An antibody Fv against UPF0147 protein AF_2370.1

The starting design was an antibody Fv that sat across a short loop and its flanking helices on UPF0147 protein AF_2370.1 from Archaeoglobus fulgidus. All structures and changes in binding described here were computed, not measured.

Target sequence: MRSMAKKGLEEVLETLDRIIHDETVPRNVRRVASEIKEKLTTTDEVSLEAASAISVLEDISADPNLPMHVRTMIWNLTSQLERISVE

Starting design: VH: EVQLVQSGAEVKKPGASVKVSCKASGYTFTNLAIHWVRQAPGQGLEWIGGIIPSYGLTKYRQKFQGRVTMTADTSTSTVYMELSSLRSEDTAVYYCARELERDDGTSSGNGLAVWGQGTLVTVSS VL: DVQVTQSPSSLSASVGDRVTITCRSSQSLVVSSGKNALSWYLHKPGKAPQLLIYEASTRASGVPDRFSGSGSGTDFTLTISSLQPEDFATYYCMQYLRFPLTFGQGTKVEIK

Modelled complex:
Amino acid sequence: MRSMAKKGLEEVLETLDRIIHDETVPRNVRRVASEIKEKLTTTDEVSLEAASAISVLEDISADPNLPMHVRTMIWNLTSQLERISVE
Amino acid sequence: EVQLVQSGAEVKKPGASVKVSCKASGYTFTNLAIHWVRQAPGQGLEWIGGIIPSYGLTKYRQKFQGRVTMTADTSTSTVYMELSSLRSEDTAVYYCARELERDDGTSSGNGLAVWGQGTLVTVSS
Amino acid sequence: DVQVTQSPSSLSASVGDRVTITCRSSQSLVVSSGKNALSWYLHKPGKAPQLLIYEASTRASGVPDRFSGSGSGTDFTLTISSLQPEDFATYYCMQYLRFPLTFGQGTKVEIK
């Protein structure tokens, strides 16, 4: 059976891929999602990198120009990241 | 008219749980976040957490993590906040509040524009 | 966590006075669009809080134009240009850049 931490990371990476390939998501948000994915897959410190990703994503979601469906995607993603940022 | 109507006052003993309801009306119960804010006697406002009702997505202030659960019932346009393992310092008025809705379909992520009337929860030994 | 601190904690004023309240954030609240993730609320005993200002300077619908917000980055001000009898209340700023959402400690405006 896979560990809960490994399952949590796989879920995050899947959500990041959906965002990266969704043309309804603004380009700057897709770029940030791609950068977060790269960092999460190359780091030895997944929980620290997840916490850093949450900060970046929250800054984006506070922007009043953000489409509502993108805010919902980010809220979902940051909730997934919260679960893996806590050890 | 957009309204949030909360359940009535509660008196609880330490160690019990309380579940406060917040019924929304006057708008489509959608993906606008509903937040919970409390005020203890003589204190300021404190954010507890929030929920996007249509998705059941929640955020909680760390100090309440493990003691708070927020849920939504879209069929009745109602959100709930349950706080467990109550202590005397949880005595407060609990408010639900909906985020501001923009007419251009964007998230403001901003102000808490619509507030419920508040629910007094008293925890006494 | 982002902290916001209000000043003063309380003040006494007369009807017609100009009142200013400040809110200082532990970090910049500017988002990429140039807006600031700060809001102001009015709260009277026994009543729900009322949103006055969002995005630091935008009046909420139905809020009288004697209320104005200003500031950017870390320093923000709520101004009431001519205090009215219904304005005696406690005022709060709130930052919404990051979770947890955090309020200032409040400023009580009392009748002199």

Residues are numbered sequentially along each chain, not by an antibody scheme. The light chain covered the target's acidic E58, D59 and D63, while CDR-H3 ran along the target loop from P64 to L66. On the following helix, CDR-H1 and CDR-H2 lay against target M68, T72 and W75, and heavy-chain E99 formed a salt bridge with target R71. Each new design was made from the running best.

What heavy-chain N110Y was predicted to do to binding was strengthen it. The asparagine, in CDR-H3, had made no lasting contact with the target. The tyrosine packed against target R71 and W75 and hydrogen-bonded to S61 and W75. Its ring and hydroxyl probably suited a site offering both broad side-chain surfaces and polar partners. This design became the running best.

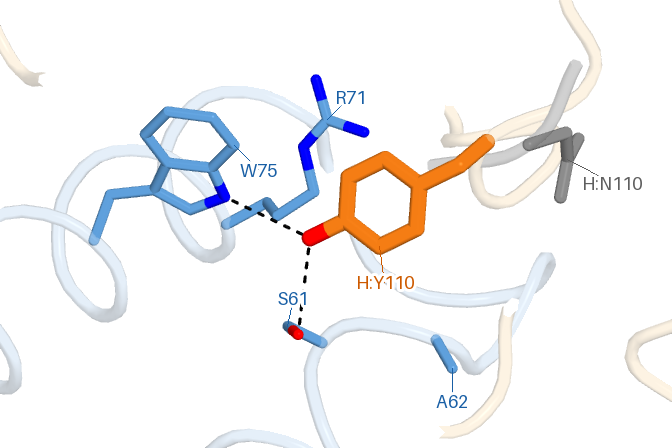
Heavy-chain N110Y, with the old side chain in gray, the new one in orange, and target S61, A62, R71 and W75 in blue. Here and below, any dashes link polar atoms that lie close in one sampled model; the description keeps to bonds found in a majority of the models.

Following heavy-chain L32A + light-chain L97K, the complex showed improved predicted binding. In CDR-L3, a leucine that only grazed the acidic patch became a lysine salt-bridged to target D59. In CDR-H1, the alanine gave up most of the leucine's packing against target M68. The charge pairing seems the likelier benefit, though neither mutation was tried alone. Both were carried forward.

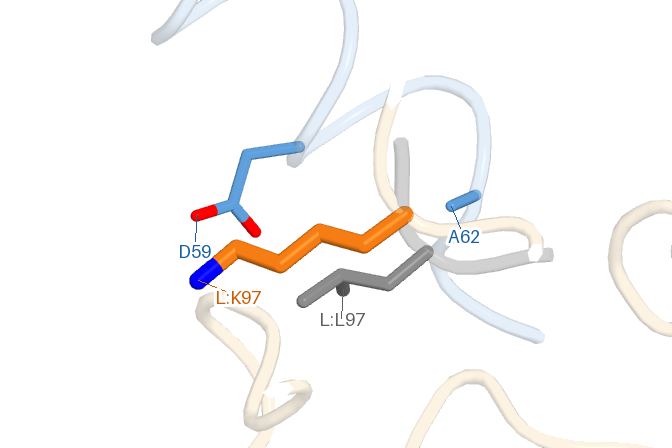
Light-chain L97K with target D59 and A62.

Light-chain F99V was expected to lower affinity for the target. This CDR-L3 phenylalanine had rested against target E58 and W75, with its backbone hydrogen-bonded to E58. Valine kept only the E58 packing, presumably being too short to span the two helices. The phenylalanine stayed.

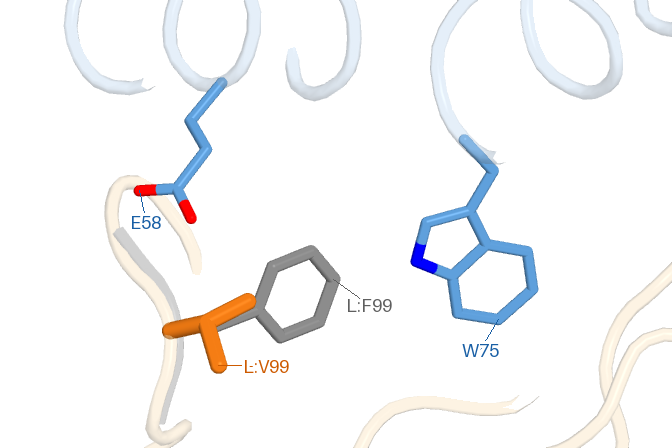
Light-chain F99V with target E58 and W75.

What heavy-chain Y110A did to modelled binding was weaken it greatly. Alanine lost the hydrogen bonds to target S61 and W75, along with the packing against them and against A62 and R71. Heavy-chain H35 came into contact with target W75 but apparently could not replace the ring. Adding and removing the tyrosine thus told the same story, and it was retained.

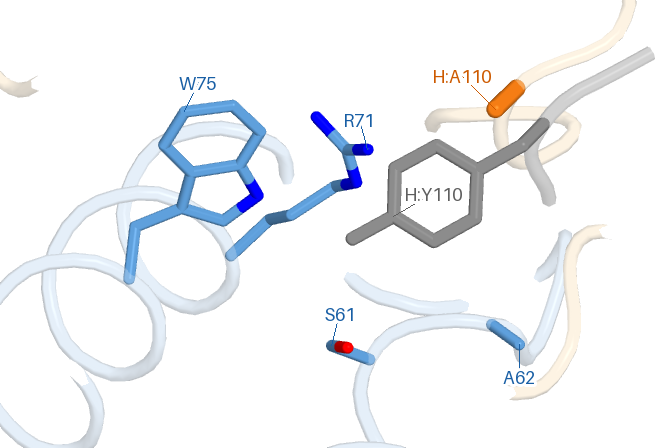
Heavy-chain Y110A with target S61, A62, R71 and W75.

Following heavy-chain Y55E + light-chain V31T, computed binding was essentially unchanged. The CDR-H2 glutamate lay against target T72 as the tyrosine had. In CDR-L1, threonine traded the valine's packing against target D59 and D63 for contact with A62 and a hydrogen bond to D63. Either both mutations were tolerated or their effects cancelled, and neither was kept.

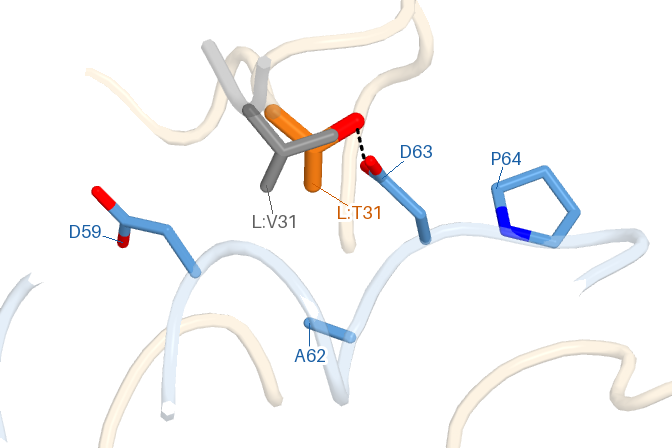
Light-chain V31T with target D59, A62, D63 and P64.

Light-chain K35M was expected to reduce affinity. Lysine and methionine both touched target P64 from CDR-L1, so the direct contact does not explain the result. The positive charge may have been useful near the acidic patch, and CDR-H3 also exchanged some contacts with target N65 and L66 for others. The running best kept its lysine.

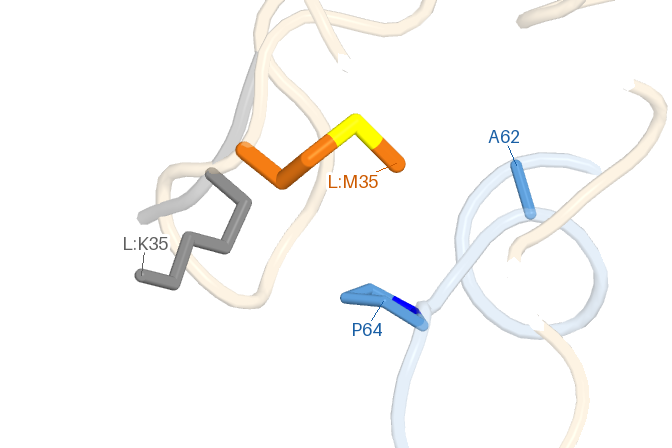
Light-chain K35M with target A62 and P64.

The predicted effect of heavy-chain N31L + light-chain T58K was to strengthen binding slightly. In CDR-H1, the asparagine had touched target M68 and hydrogen-bonded to T72. Leucine lost that bond but lay against both M68 and H69, reasonable partners for a nonpolar side chain, while its backbone bonded to R71. The CDR-L2 position made no persistent target contact before or after, although a longer-range effect of the added charge cannot be excluded. Both mutations entered the running best.

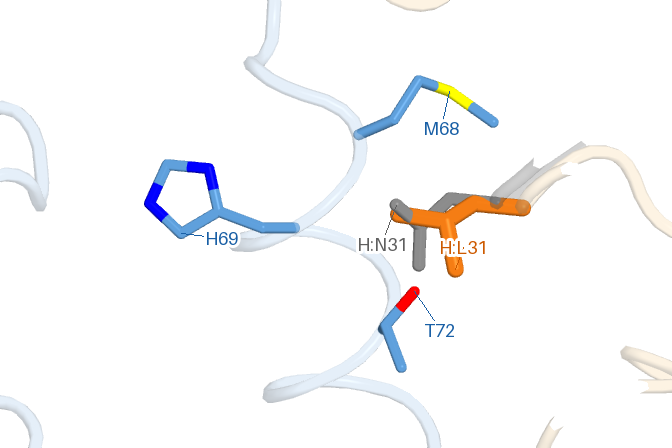
Heavy-chain N31L with target M68, H69 and T72.

Following heavy-chain S108Y + light-chain V31S, the complex showed impaired binding in the prediction. The CDR-H3 position only brushed target P64 with either side chain. In CDR-L1, serine lost the valine's packing against target A62 and D63. Since threonine had been tolerated there in another pair, a branched side chain may matter, but the new tyrosine could share the blame. The pair was dropped.

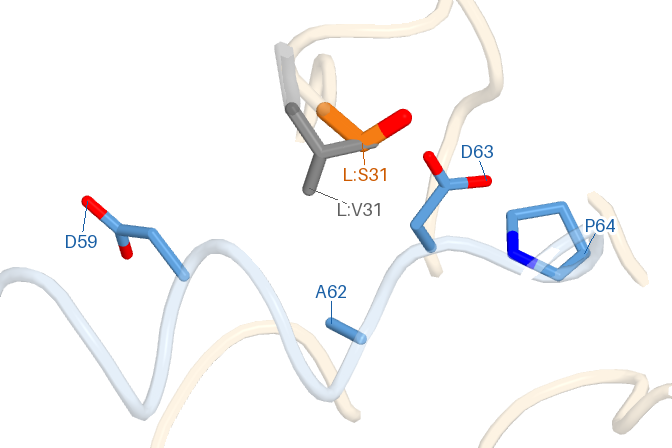
Light-chain V31S with target D59, A62, D63 and P64.

Heavy-chain T106V + light-chain F99I was expected to lower affinity for the target. The CDR-H3 valine kept the threonine's contact with target N65 but not L66. The CDR-L3 isoleucine lost target W75 and the backbone hydrogen bond to E58, which it now scarcely reached. That echoed the earlier valine at this position and suggested that a branched aliphatic group is a poor substitute for the ring. Neither mutation was kept.

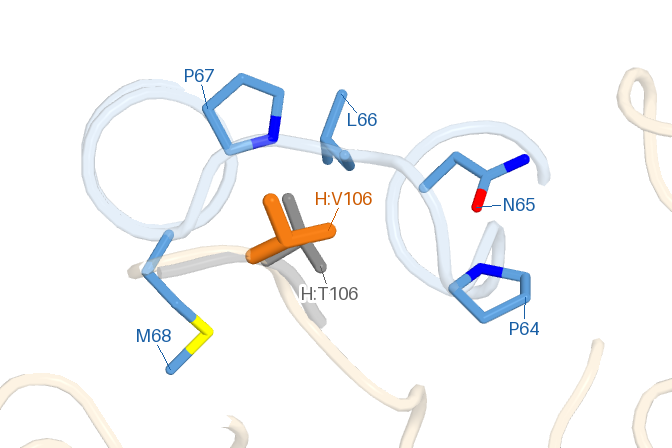
Heavy-chain T106V with target P64, N65, L66, P67 and M68.

What heavy-chain I52F did to predicted binding was weaken it sharply. The CDR-H2 isoleucine had fitted against target T72 and W75, and phenylalanine reached M68 and R71 as well. However, heavy-chain L31 lost its packing with target M68 and H69, and heavy-chain R102 its hydrogen bond to target N65. The larger ring probably won its contacts by displacing its neighbours, and the isoleucine stayed.

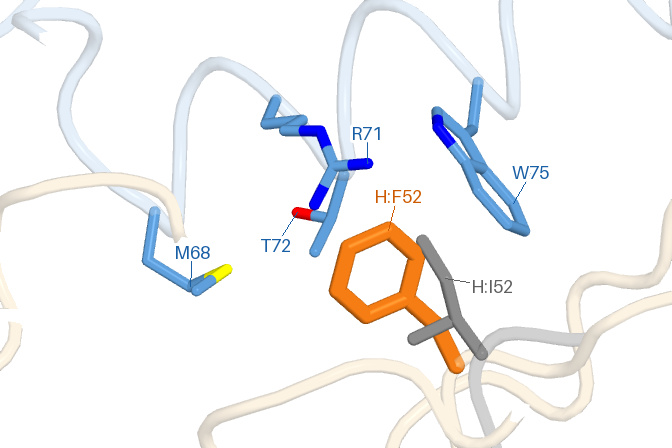
Heavy-chain I52F with target M68, R71, T72 and W75.

Following heavy-chain S107Y + light-chain S32I, modelled binding was severely impaired. The CDR-H3 serine had paired backbone to backbone with target N65 and L66. Tyrosine gave that up, instead packing against target M68 and R71 and hydrogen-bonding to R71 and the S61 backbone. In CDR-L1, isoleucine replaced a hydrogen bond to target D63 with packing against I60. The new contacts apparently did not repay the lost hold on the target loop, and the design was set aside.

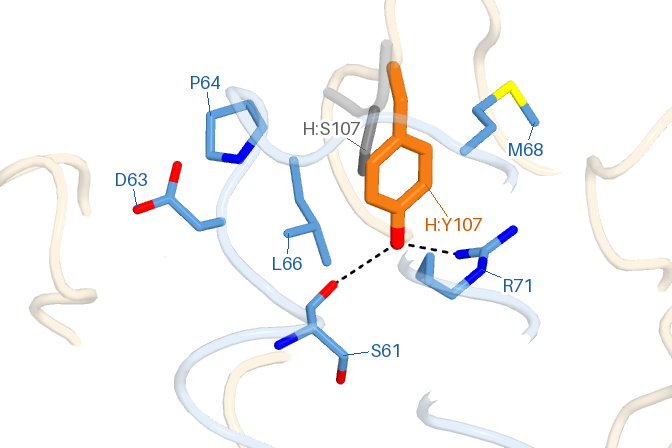
Heavy-chain S107Y with target S61, D63, P64, L66, M68 and R71.

Heavy-chain E99A + light-chain S33Y was expected to lower affinity greatly. The CDR-H3 glutamate had supplied the salt bridge to target R71, and the CDR-L1 serine had bonded to target D63 through both backbone and hydroxyl. The mutant could not be placed reliably on the target, so its contacts are unknown. Losing either polar anchor might have been responsible, and both remained in the running best.

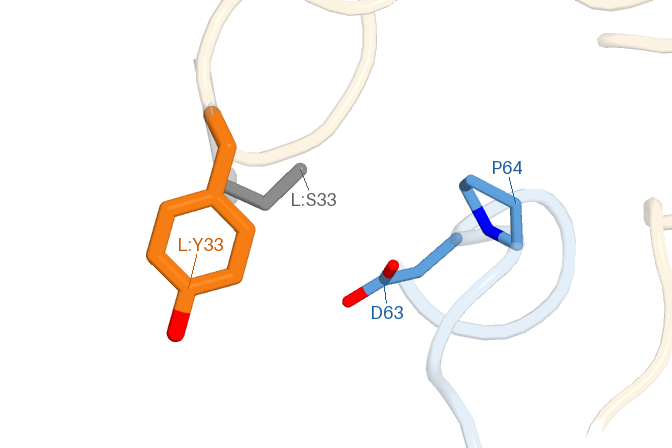
Light-chain S33Y with target D63 and P64.

The computed effect of heavy-chain K59R + S108Q was to weaken binding. The CDR-H2 lysine had lain against target W75 and hydrogen-bonded to T78. Arginine lost that bond, though it packed more widely and formed salt bridges with target E58 and E82. The CDR-H3 glutamine, like the serine, hardly met target P64. Light-chain F99 lost its backbone bond to target E58, so the arginine may have competed for an acid that was already engaged. The pair was not kept.

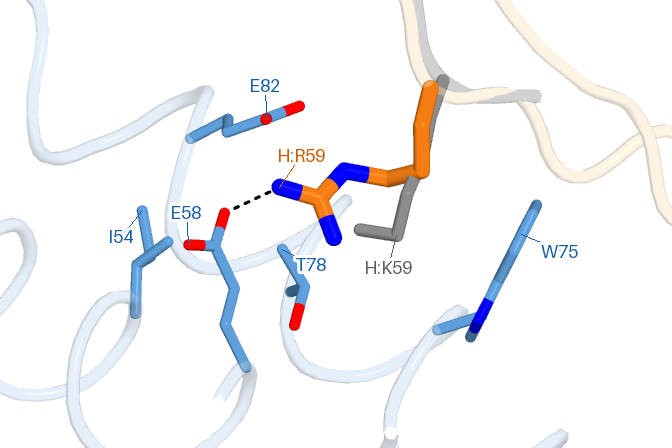
Heavy-chain K59R with target I54, E58, W75, T78 and E82.

Following heavy-chain L100S, the complex showed poorer predicted binding. Neither residue had a stable contact with the target, yet the surrounding CDR-H3 contacts shifted, and heavy-chain G105 lost its backbone bond to target M68. The leucine may support the shape of CDR-H3, and it was retained.

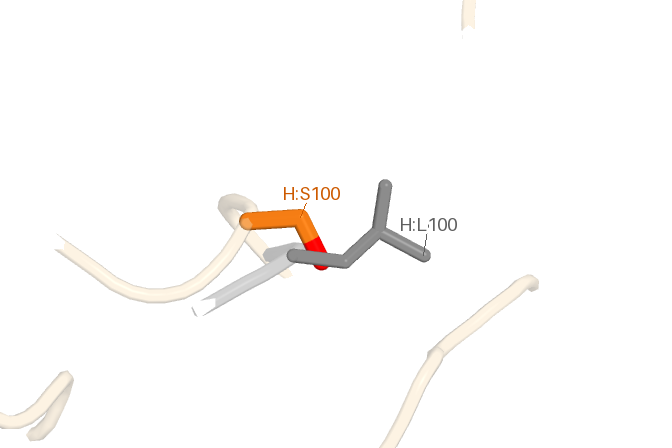
Heavy-chain L100S, with no target residue close enough to be drawn.

Heavy-chain K59I was expected to reduce affinity for the target. Isoleucine preserved the packing against target W75 but could not hydrogen-bond to T78. The arginine design had lost the same bond, which suggests that lysine's combination of a nonpolar stem and a well-placed amine suited this site. The lysine stayed.

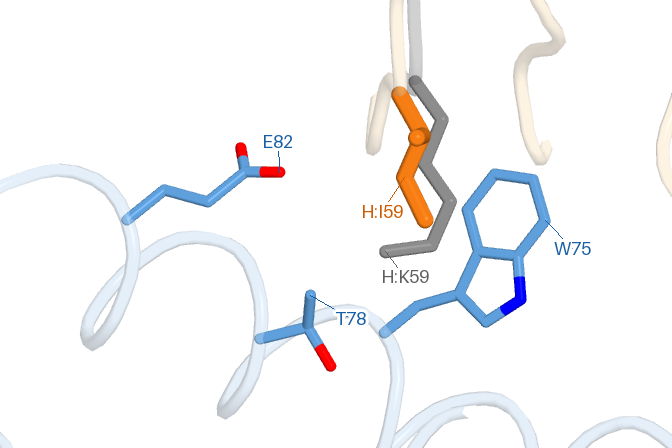
Heavy-chain K59I with target W75, T78 and E82.

What heavy-chain L31V + light-chain E55I did to modelled binding was weaken it. The shorter CDR-H1 valine held on to target M68 and the backbone bond to R71 but no longer reached H69. The CDR-L2 isoleucine touched target P64 as the glutamate had. The lost reach, the lost charge or the accompanying shifts in CDR-H3 could each have contributed. Neither mutation was carried forward.

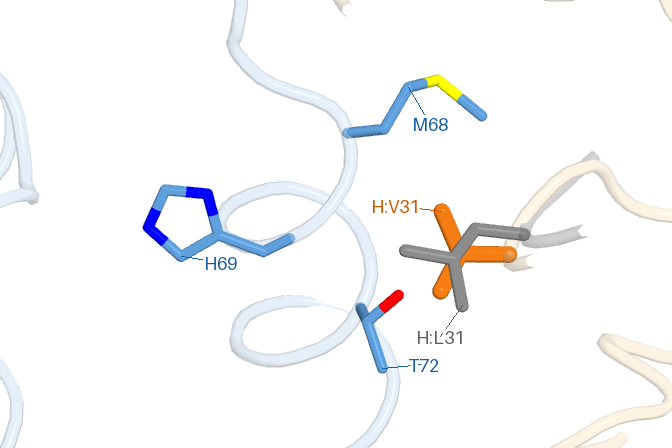
Heavy-chain L31V with target M68, H69 and T72.

Following heavy-chain T58M + light-chain S33I, predicted binding was much weaker. The CDR-H2 position remained at the fringe of the interface near target W75. In CDR-L1, isoleucine packed against target D63, P64 and N65 but lost the serine's hydrogen bonds to D63. Covering a carboxylate while removing its partners is generally costly, and both designs that replaced this serine fared very poorly, although each carried another mutation. The running best was unchanged.

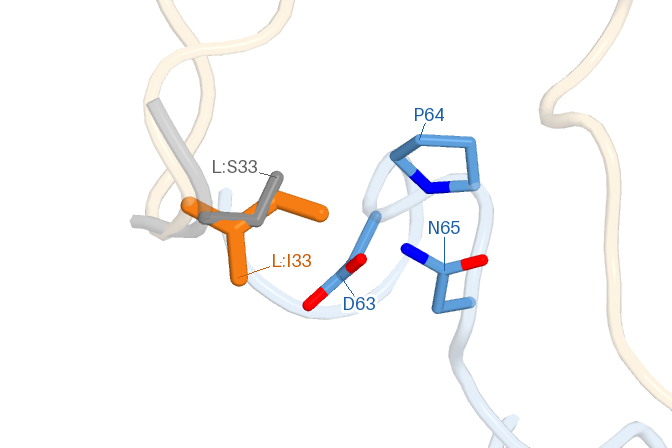
Light-chain S33I with target D63, P64 and N65.

Heavy-chain I51L was expected to leave affinity about intact. Both side chains made only glancing contact with target W75 from CDR-H2, so an exchange of similar size and chemistry probably disturbed little. It was not adopted.

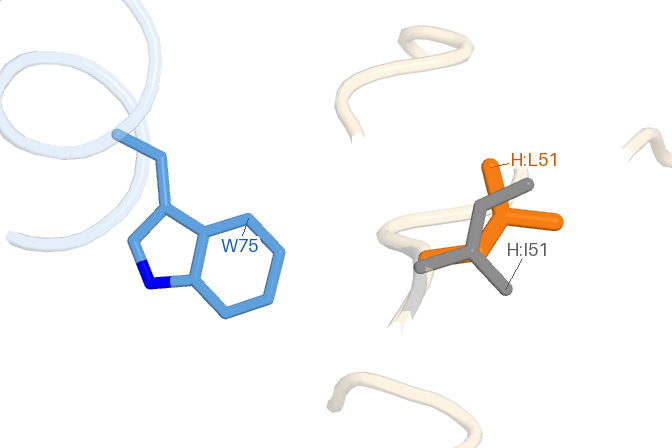
Heavy-chain I51L with target W75.

The best design overall carried heavy-chain N31L + L32A + N110Y and light-chain T58K + L97K. It was predicted to bind far better than the starting design, and its interface was modelled with confidence.

Final design: VH: EVQLVQSGAEVKKPGASVKVSCKASGYTFTLAAIHWVRQAPGQGLEWIGGIIPSYGLTKYRQKFQGRVTMTADTSTSTVYMELSSLRSEDTAVYYCARELERDDGTSSGYGLAVWGQGTLVTVSS VL: DVQVTQSPSSLSASVGDRVTITCRSSQSLVVSSGKNALSWYLHKPGKAPQLLIYEASKRASGVPDRFSGSGSGTDFTLTISSLQPEDFATYYCMQYKRFPLTFGQGTKVEIK

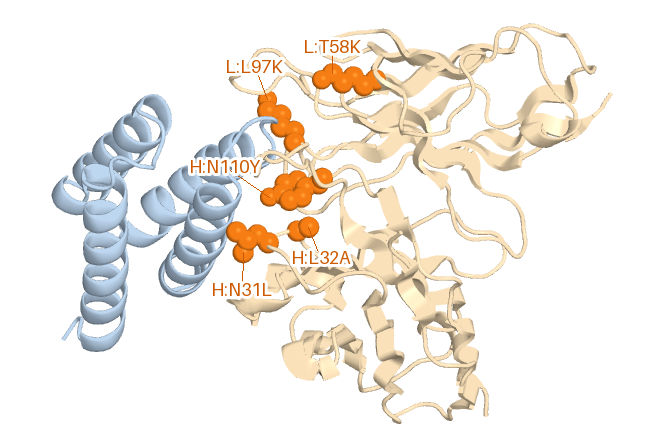
The whole final complex, with the target in pale blue, the binder in pale orange, and side chains that differ from the start as orange spheres.

Against this target, the predictions favor aromatic side chains in particular places around target W75. The clearest case is heavy-chain Y110, which also engaged target R71 and S61, followed by light-chain F99, which reached across to target E58. Nearby, they favor the moderate bulk of heavy-chain I52, a lysine at heavy-chain 59 to bond with target T78 and, more tentatively, a leucine at heavy-chain 31 against target M68 and H69.

On the charged surfaces and the target loop, they favor polar partners, though this evidence came from paired mutations. Light-chain K97 paired with target D59, light-chain S32 and S33 with target D63, heavy-chain E99 with target R71, and the backbone of heavy-chain S107 with target N65 and L66. Single mutations also supported keeping light-chain K35 and heavy-chain L100, for reasons their direct contacts did not reveal. The predictions argue against shrinking the aromatic anchors, putting a ring at heavy-chain 52, or replacing the serines that hold the target loop with bulky side chains, even when the replacement touches more of the target.